A minibinder against a HEPN domain-containing protein

The target was a HEPN domain-containing protein from Actinomycetes, and the sequence used may represent a single domain of it.

Target sequence: MKWEQGRVVVDHMIVDGELERVQASREHADRLLEQAKRHVESAEQTCASDPEGAYGMLYDAGRKALWSVLANQGLRPTRQGDHLAVYRAVTAQLDPPMGPQLRPFDRMRRQRHAAEYPQADTPELVSVDVLDDVPKIQAIVHIAEGVLDSMSVF

Starting design, a minibinder of 89 residues: DEDYFDKIRDREDFLEFARSFLEFYVENGGDEELATEVWNIFLPMEDLSPQALFFKFMNYFFVQLKERFPDVTNDEMNRLFEEFLERLQ

Here is the predicted structure of the unmutated complex.
């Protein structure tokens, strides 16, 4: 039984140059997930002293978890597609029903961008902002781990 | 419960989830033919981990739902699943 949800969207992303086909690699996917788990731990450990750095690391954990799904499928984001292509491609294949669990990544992507380019009225990130988003990223890591056996080569 | 599929630890947990979800779908006005077909496809499946079965089941169900009822929206389908999870609490 092949994974059919989101095929039209992902095919269009390949044609549009946001994604490209590469050799599918479960080993690469597993390494990305392992890195994602380490990033969550590091974000928790450092958020009190460096909440902006910790938030970026937590965001990277989510990005690598989503990327692991694509790496296992033989897909890679291009420079044009970047982080949004990773989110869109995985969401197209898992929403429904996982849209609500994946959507925090997109909010965090925007919040991380705002923190990198602060304006005078940009609120500062504090440790509780990081800690509040830890379980949301952990859910994304869990979803990515759970689908690798089901979502083989695209 | 934020990690609902963590409660699916073995095949019996998966089958209980799948039956309960399909019953909830029909109870809320869903199509009995679809529910029966999905159940009959997944009931004999044994060669996958419980989490892989969960994701294949959800994917298959929603693809079939959209195919049979093209006017259903992603928001409606997400709401069905989230309302089911709330019912379990």
């Amino acid at each position: 039984m092949k994974w059919e949800q989101g095929r039209v969207v992902v095919d269009h992303m390949i044609v549009d140059g946001e994604l490209e086909r590469v050799q599918a690699s479960r080993e690469h996917a597993d390494r990305l997930l392992e890195q994602a788990k380490r990033h969550v731990e590091s974000a928790e450990q450092t958020c009190a002293s460096d909440p902006e750095g910790a938030y970026g690391m937590l965001y990277d954990a989510g990005r690598k978890a989503l990327w692991s799904v694509l790496a296992n499928q033989g897909l890679r984001p291009t420079r044009q597609g970047d982080h949004l292509a990773v989110y869109r491609a995985v969401t197209a294949q898992l929403d429904p029903p996982m849209g609500p669990q994946l959507r925090p990544f997109d909010r965090m992507r925007r919040q991380r961008h705002a923190a990198e380019y602060p304006q005078a009225d940009t609120p500062e990130l504090v440790s509780v902002d990081v800690l509040d988003d830890v379980p949301k990223i952990q859910a994304i890591v869990h979803i990515a781990e759970g689908v690798l056996d089901s979502m083989s080569v695209f | 419960d934020e990690d609902y599929f963590d409660k699916i630890r073995d095949r019996e947990d998966f089958l209980e989830f799948a039956r309960s979800f399909l019953e909830f779908y029909v109870e809320n006005g869903g199509d009995e033919e679809l529910a029966t077909e999905v159940w009959n496809i997944f009931l004999p499946m044994e060669d996958l981990s419980p989490q892989a079965l969960f994701f294949k089941f959800m994917n298959y169900f929603f693809v079939q739902l959209k195919e049979r009822f093209p006017d259903v929206t992603n928001d409606e389908m997400n709401r069905l699943f989230e309302e089911f999870l709330e019912r379990l609490q």

The site brought together three parts of the target: the amino-terminal segment from Met1 to Gln5, a proline-rich stretch from Asp95 to Gln101 that was mostly loop, and a helical face running from Ala139 to Ser150. The starting binder met it mainly with its third helix, which reached all three parts. Its fourth helix lay along the proline-rich stretch, and Phe5, in a loop near its amino terminus, rested against the helical face.

All structures and binding effects described here were computed predictions, and none was measured. Each candidate was made from the running best, initially the starting design, and compared with it.

1. Ala52 to Arg, in the binder's third helix, was strongly disfavored by the calculation. The alanine had lain close enough to target Ser150 to form a hydrogen bond through its own backbone, whereas the arginine candidate could not be placed reliably on the target. A plausible reading was that so close an approach left little room for a long, charged side chain. Alanine was retained.

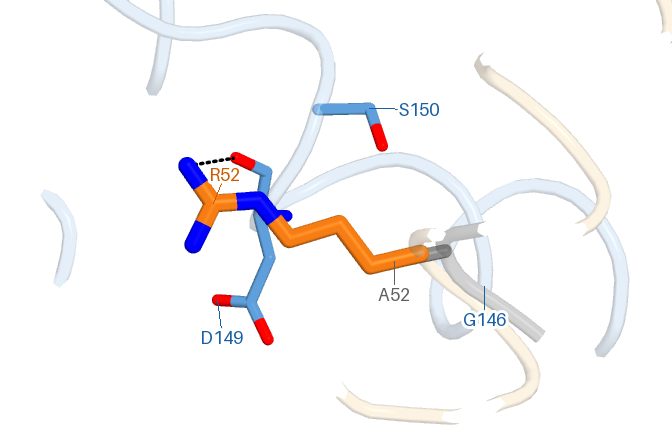
Binder Ala52 to Arg is shown near target Gly146, Asp149 and Ser150, with the old side chain in gray, the new one in orange and the target residues in blue. The close-ups each come from a single predicted structure, whose polar contacts are dashed; the text follows the consensus of the predictions, so the two can differ.

2. Phe62 to Leu, farther along the same helix, was disfavored. The phenyl ring had covered both Pro96 and Pro97 of the target, but leucine reached only Pro96. Binder Asn78 also lost touch with Pro97 and Pro100, although binder Asn74 gained a contact with Pro96. Aromatic faces pair well with proline rings, and the smaller, branched leucine probably made a poorer cover for this loop. The mutation was dropped.

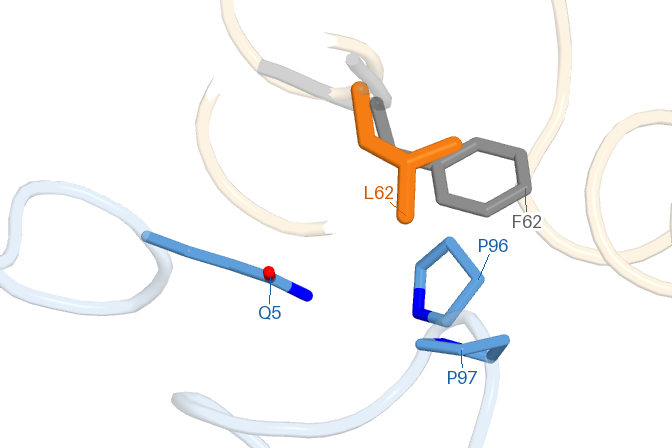
Binder Phe62 to Leu is shown with target Gln5, Pro96 and Pro97.

3. Met58 to Lys, also in the third helix, was heavily disfavored by the calculation. Methionine had rested against target Pro97, and with lysine no dependable arrangement of the complex emerged. Both side chains are long and flexible, so the likely difficulty was the cost of holding a charge against a nonpolar surface. The starting design remained the running best.

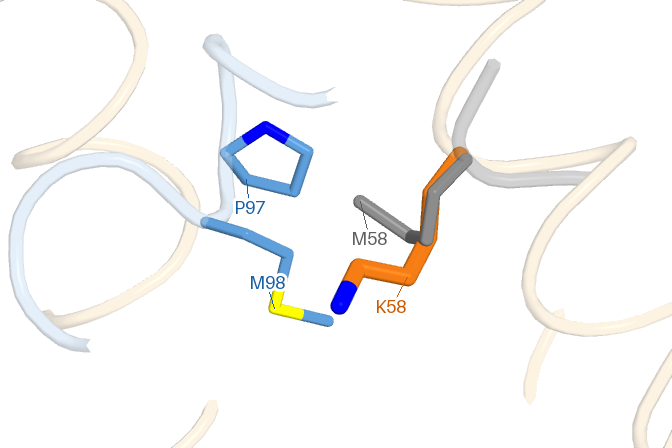
Binder Met58 to Lys is shown beside target Pro97 and Met98.

4. Met58 to Trp put a large aromatic group at the same position, and the calculation disfavored it. Tryptophan touched target Pro97 just as methionine had, so the contacts alone did not explain the result. The rigid indole may have fitted the available space less comfortably than a flexible chain. Methionine stayed.

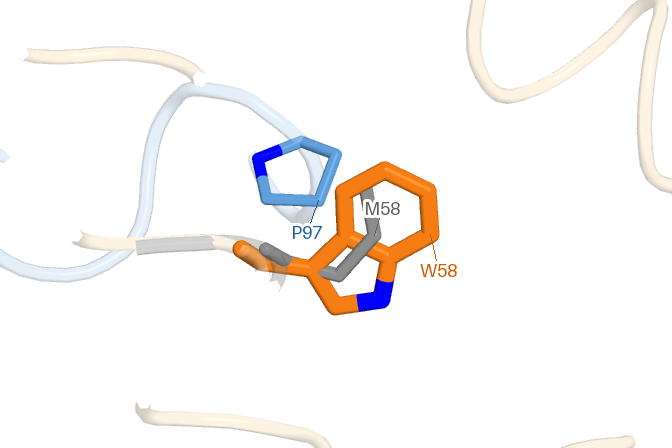
Binder Met58 to Trp is shown beside target Pro97.

5. Glu2 to Asp, in the binder's amino-terminal loop, was neither favored nor disfavored. Glutamate had only grazed target Pro135, and the shorter aspartate made no lasting contact. The exchange preserved the charge at a position that apparently contributed little, and it was not carried forward.

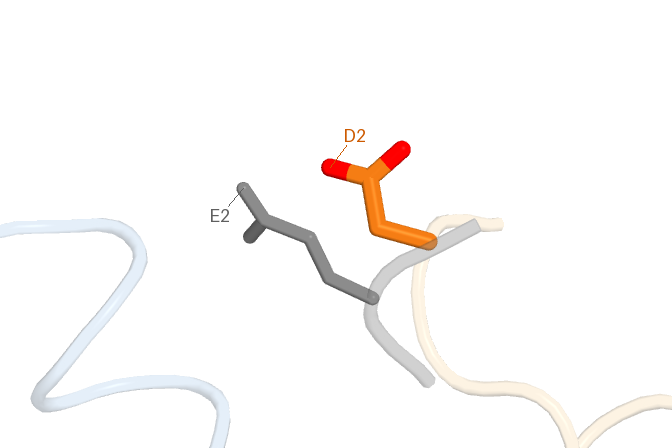
Binder Glu2 to Asp is shown with the old binder laid onto the new pose and no target residue near enough to be drawn.

6. Met58 to Tyr was disfavored by a wide margin. The methionine contact with target Pro97 gave way to a complex too uncertain to interpret. Taken with lysine and tryptophan, the result suggested that this third-helix position suited a pliable, nonpolar side chain of moderate size. Tyrosine may have combined two drawbacks, a rigid ring and a polar tip. The running best was unchanged.

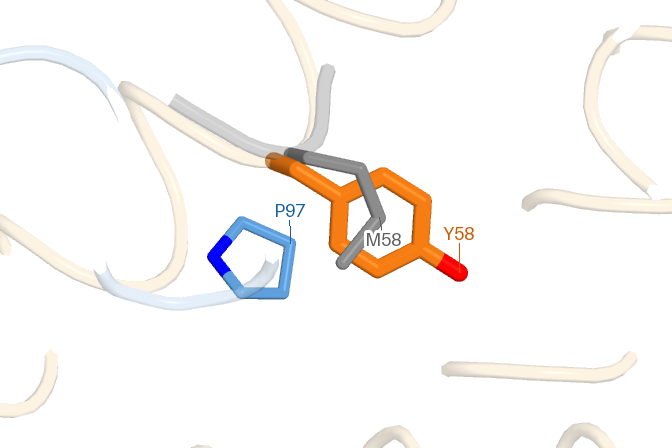
Binder Met58 to Tyr is shown next to target Pro97.

7. Asn74 to Asp and Phe81 to Tyr, made together in the fourth helix, were strongly disfavored. Asn74 had brushed target Asp95 and Pro96, while Phe81 had lain against target Pro97 and Met98. The candidate had no trustworthy placement from which to read new contacts. The added carboxylate might have repelled Asp95, or the added hydroxyl might have been buried without a partner, but the two effects could not be separated. Neither mutation was kept.

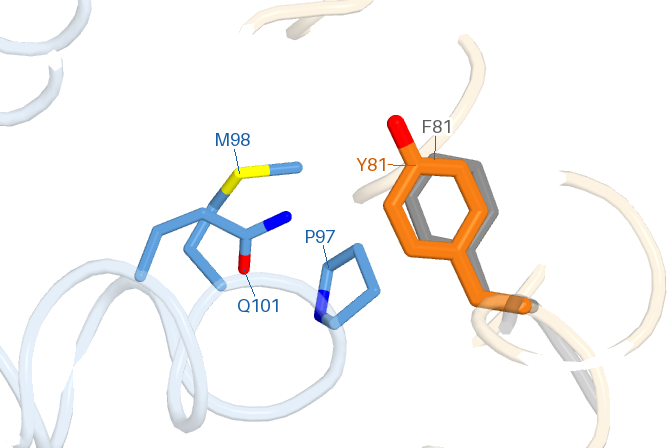
Binder Phe81 to Tyr is shown with target Pro97, Met98 and Gln101.

8. Met45 to Gln, in the loop before the third helix, left the calculation essentially indifferent. A marginal contact with target Met1 disappeared, and elsewhere binder Asp3 settled against target His142. Since a polar side chain served about as well as a nonpolar one, the position seemed peripheral to recognition. The starting design was retained.

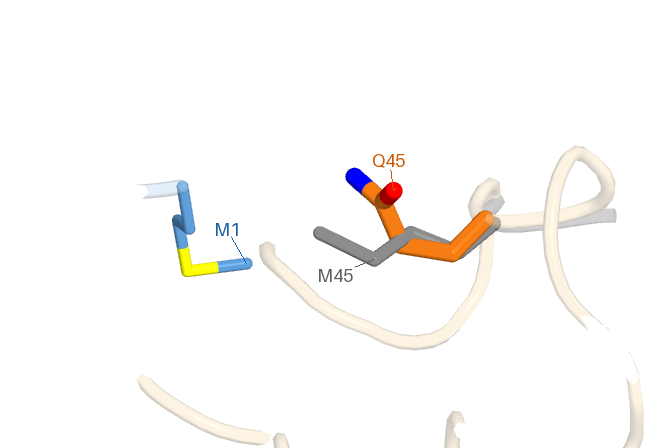
Binder Met45 to Gln is shown near target Met1.

9. Asp6 to Gly, in the amino-terminal loop, was likewise neutral. Aspartate had made only glancing contact with target His142, and glycine made none that persisted. In this background, removing the side chain and its charge had little effect on predicted binding. The mutation was not adopted.

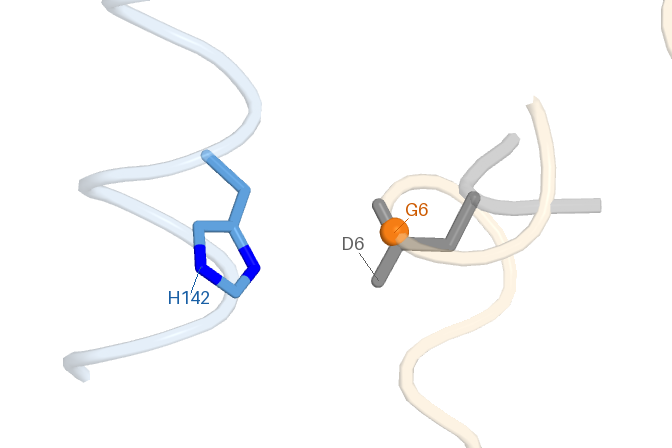
Binder Asp6 to Gly is shown near target His142.

10. Phe5 to Ile in the amino-terminal loop was combined with Phe62 to Trp in the third helix, and the pair was disfavored. The original rings had met separate patches of the target, Phe5 at His142 and Ile143, and Phe62 at Pro96 and Pro97. With both replaced, the binder's position became uncertain. Isoleucine may have covered too little, or tryptophan may have been too bulky, but neither could be blamed individually. Both phenylalanines stayed.

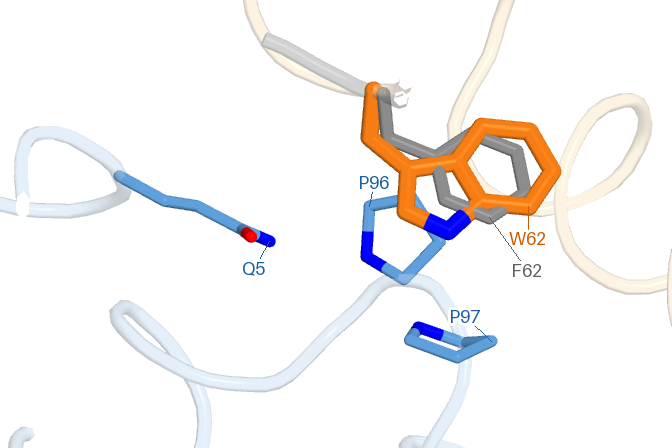
Binder Phe62 to Trp is shown with target Gln5, Pro96 and Pro97.

11. Asp3 to Leu, in the amino-terminal loop, was favored by the calculation. Aspartate had skimmed target Ala139 and His142, and leucine held no consistent contact in this model. Elsewhere, binder Val63 gained a contact with target Glu4, and binder Asn78 lost one with target Pro97. These shifts offered no clear explanation, although exchanging a charge for a hydrocarbon may have suited the partly nonpolar helical face nearby. This candidate became the running best.

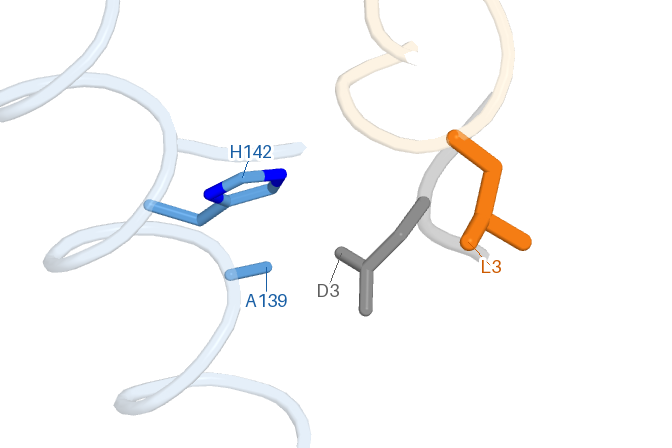
Binder Asp3 to Leu is shown near target Ala139 and His142.

12. Phe55 to Tyr, in the third helix, was disfavored relative to the new running best. Phenylalanine had bridged all three parts of the site, touching target Trp3, Met98, Gly146 and Val147. Tyrosine kept the others but lost Met98. Binder Val63 also lost target Glu4, while binder Asn78 and Glu82 gained contacts with target Pro97 and Pro100, respectively. The hydroxyl was probably ill suited to this hydrophobic junction, and phenylalanine was kept.

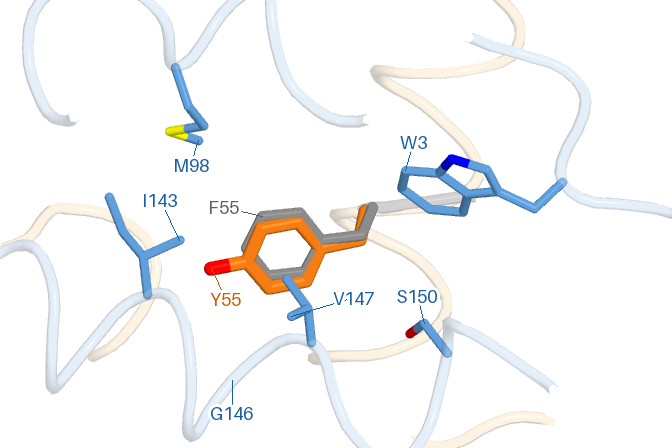
Binder Phe55 to Tyr is shown among target Trp3, Met98, Ile143, Gly146, Val147 and Ser150.

13. Phe5 to Tyr in the amino-terminal loop, together with Val63 to Lys in the third helix, was sharply disfavored. Phe5 had leaned on target His142 and Ile143, and Val63 on target Glu4 and Gln5. No reliable complex was obtained after the change. Both mutations put polar groups where nonpolar side chains had made contact, and either could have been responsible. The nearby acidic Glu4 did not rescue the lysine-bearing candidate, which was set aside.

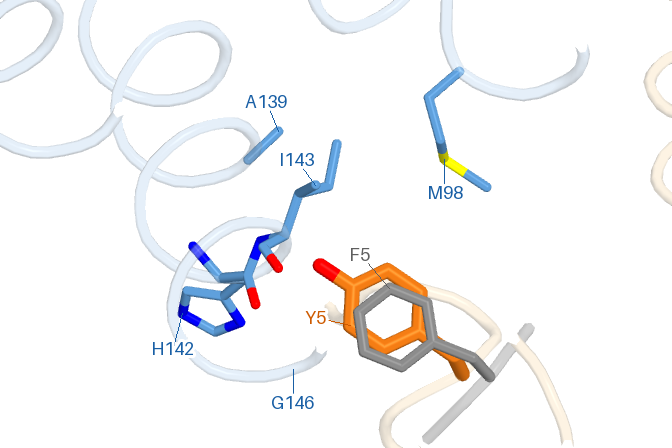
Binder Phe5 to Tyr is shown with target Met98, Ala139, His142, Ile143 and Gly146.

14. Glu67 to Lys reversed a charge in the third helix, and the calculation favored it. Glutamate had found no regular partner on the target, whereas lysine formed a salt bridge with target Glu4. The gain most likely came from placing a complementary charge near that carboxylate, perhaps also relieving a repulsion between the two acids. Lys67 joined Leu3 in the running best.

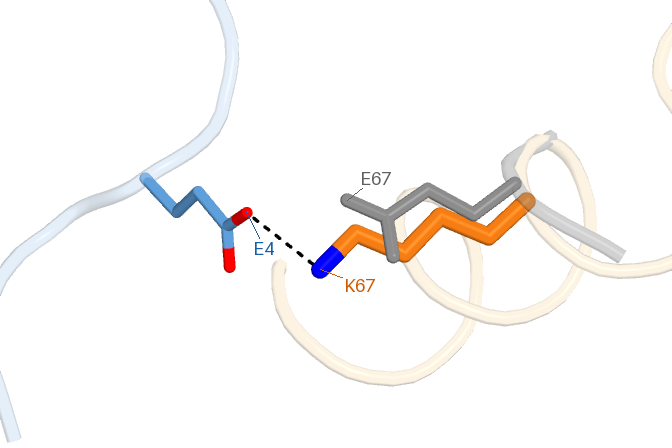
Binder Glu67 to Lys is shown with target Glu4.

15. Lys56 to Asn, in the third helix, was favored. Lysine had lain against target Ser150 while hydrogen bonding to the backbone of target Met1. Asparagine instead formed a hydrogen bond with Ser150, and the bond between that serine and the backbone of binder Ala52 was lost. A short, neutral amide may have engaged the serine at less cost in flexibility and desolvation, though the exchange of bonds did not by itself account for the gain. Asn56 was carried forward.

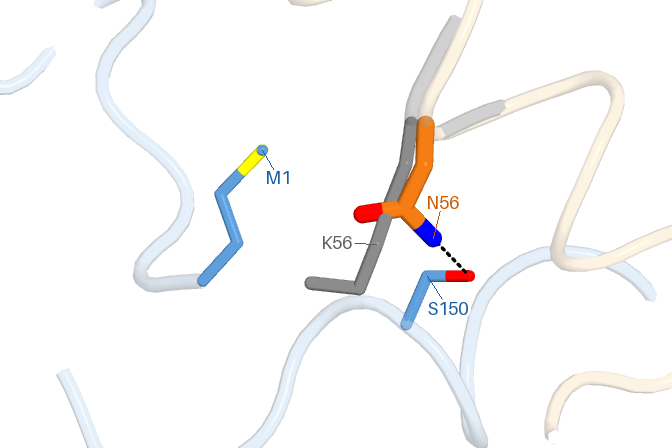
Binder Lys56 to Asn is shown with target Met1 and Ser150.

16. Gln51 to Thr in the third helix and Met77 to Ser in the fourth were favored as a pair. Glutamine had scarcely reached target Gly146, whereas threonine sat against it. Serine preserved the contact that methionine had made with target Pro96, and binder Asn78 regained its contact with target Pro97. The smaller side chains may have let the helices seat more closely, particularly where glycine left the target surface open, but neither mutation was tested alone. Both entered the running best.

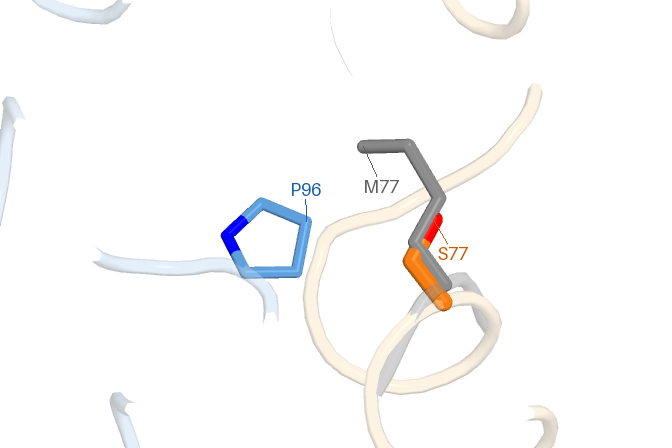
Binder Met77 to Ser is shown beside target Pro96.

17. Asn56 to Gln lengthened the third-helix amide by one methylene group and made no appreciable difference to the calculation. Where asparagine had bonded only to target Ser150, glutamine lay against and hydrogen bonded to both Ser150 and Met1. The backbone bond from binder Ala52 to Ser150 returned, and binder Tyr60 touched target Met1. The added contacts brought no predicted advantage, possibly because the longer side chain cost more to hold in place. Asparagine was retained.

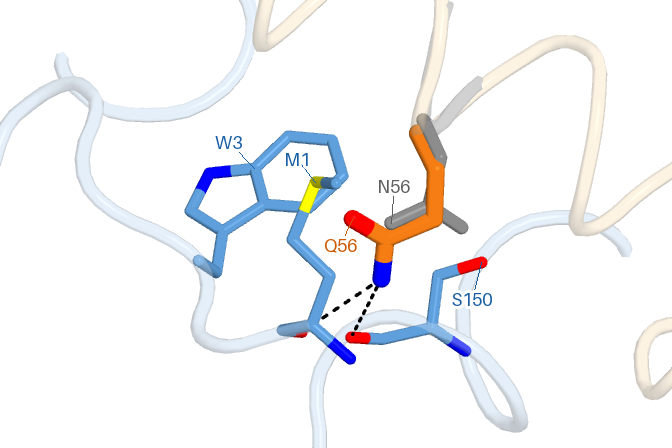
Binder Asn56 to Gln is shown with target Met1, Trp3 and Ser150.

The best design overall was candidate 16, which carried Asp3 to Leu, Gln51 to Thr, Lys56 to Asn, Glu67 to Lys and Met77 to Ser. The calculation strongly favored it over the starting design, and its interface was predicted with confidence.

Final sequence: DELYFDKIRDREDFLEFARSFLEFYVENGGDEELATEVWNIFLPMEDLSPTALFFNFMNYFFVQLKKRFPDVTNDESNRLFEEFLERLQ

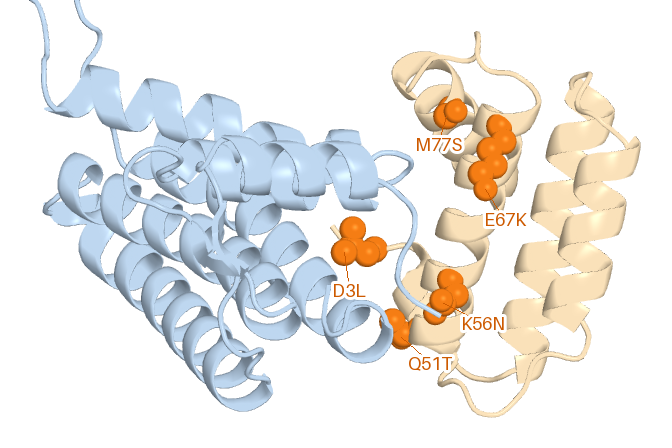
The whole final complex is shown with the target in pale blue, the binder in pale orange and the side chains that differ from the start as orange spheres.

In the final model, the binder's amino-terminal loop lay along the target's helical face. Leu3 touched target Ala139, His142 and Ile143, contacts it had not held when first introduced, and Phe5 remained against His142 and Ile143. Binder Asp6 formed a hydrogen bond with His142, so its earlier tolerance of glycine might not extend to this design.

Taken together, the predictions favored a binder with a closely fitted nonpolar center. Phe55 occupied the junction of target Trp3, Met98, Gly146 and Val147, with Phe54 also against Met98, while Met58, Phe62 and Phe81 covered the Pro96 and Pro97 loop. Phenylalanine was preferred to tyrosine at position 55 and to leucine at position 62, and flexible methionine was preferred to every replacement tried at position 58. Binder Asn78, which was never varied, added a hydrogen bond to target Asp95.

The predicted gains came from around that center. The calculation favored leucine over aspartate at binder position 3, a positive charge at position 67 opposite target Glu4, a neutral amide of either length at position 56 beside target Ser150, and the small pair Thr51 and Ser77. It argued against arginine in place of the small Ala52, charge or aromatic bulk at position 58, and an added hydroxyl at position 55. Polar changes at positions 5, 63 and 81 and an acid at position 74 also appeared in strongly disfavored candidates, though only in pairs. The predictions thus favored keeping the hydrophobic center intact and matching size, charge and hydrogen bonding at its rim.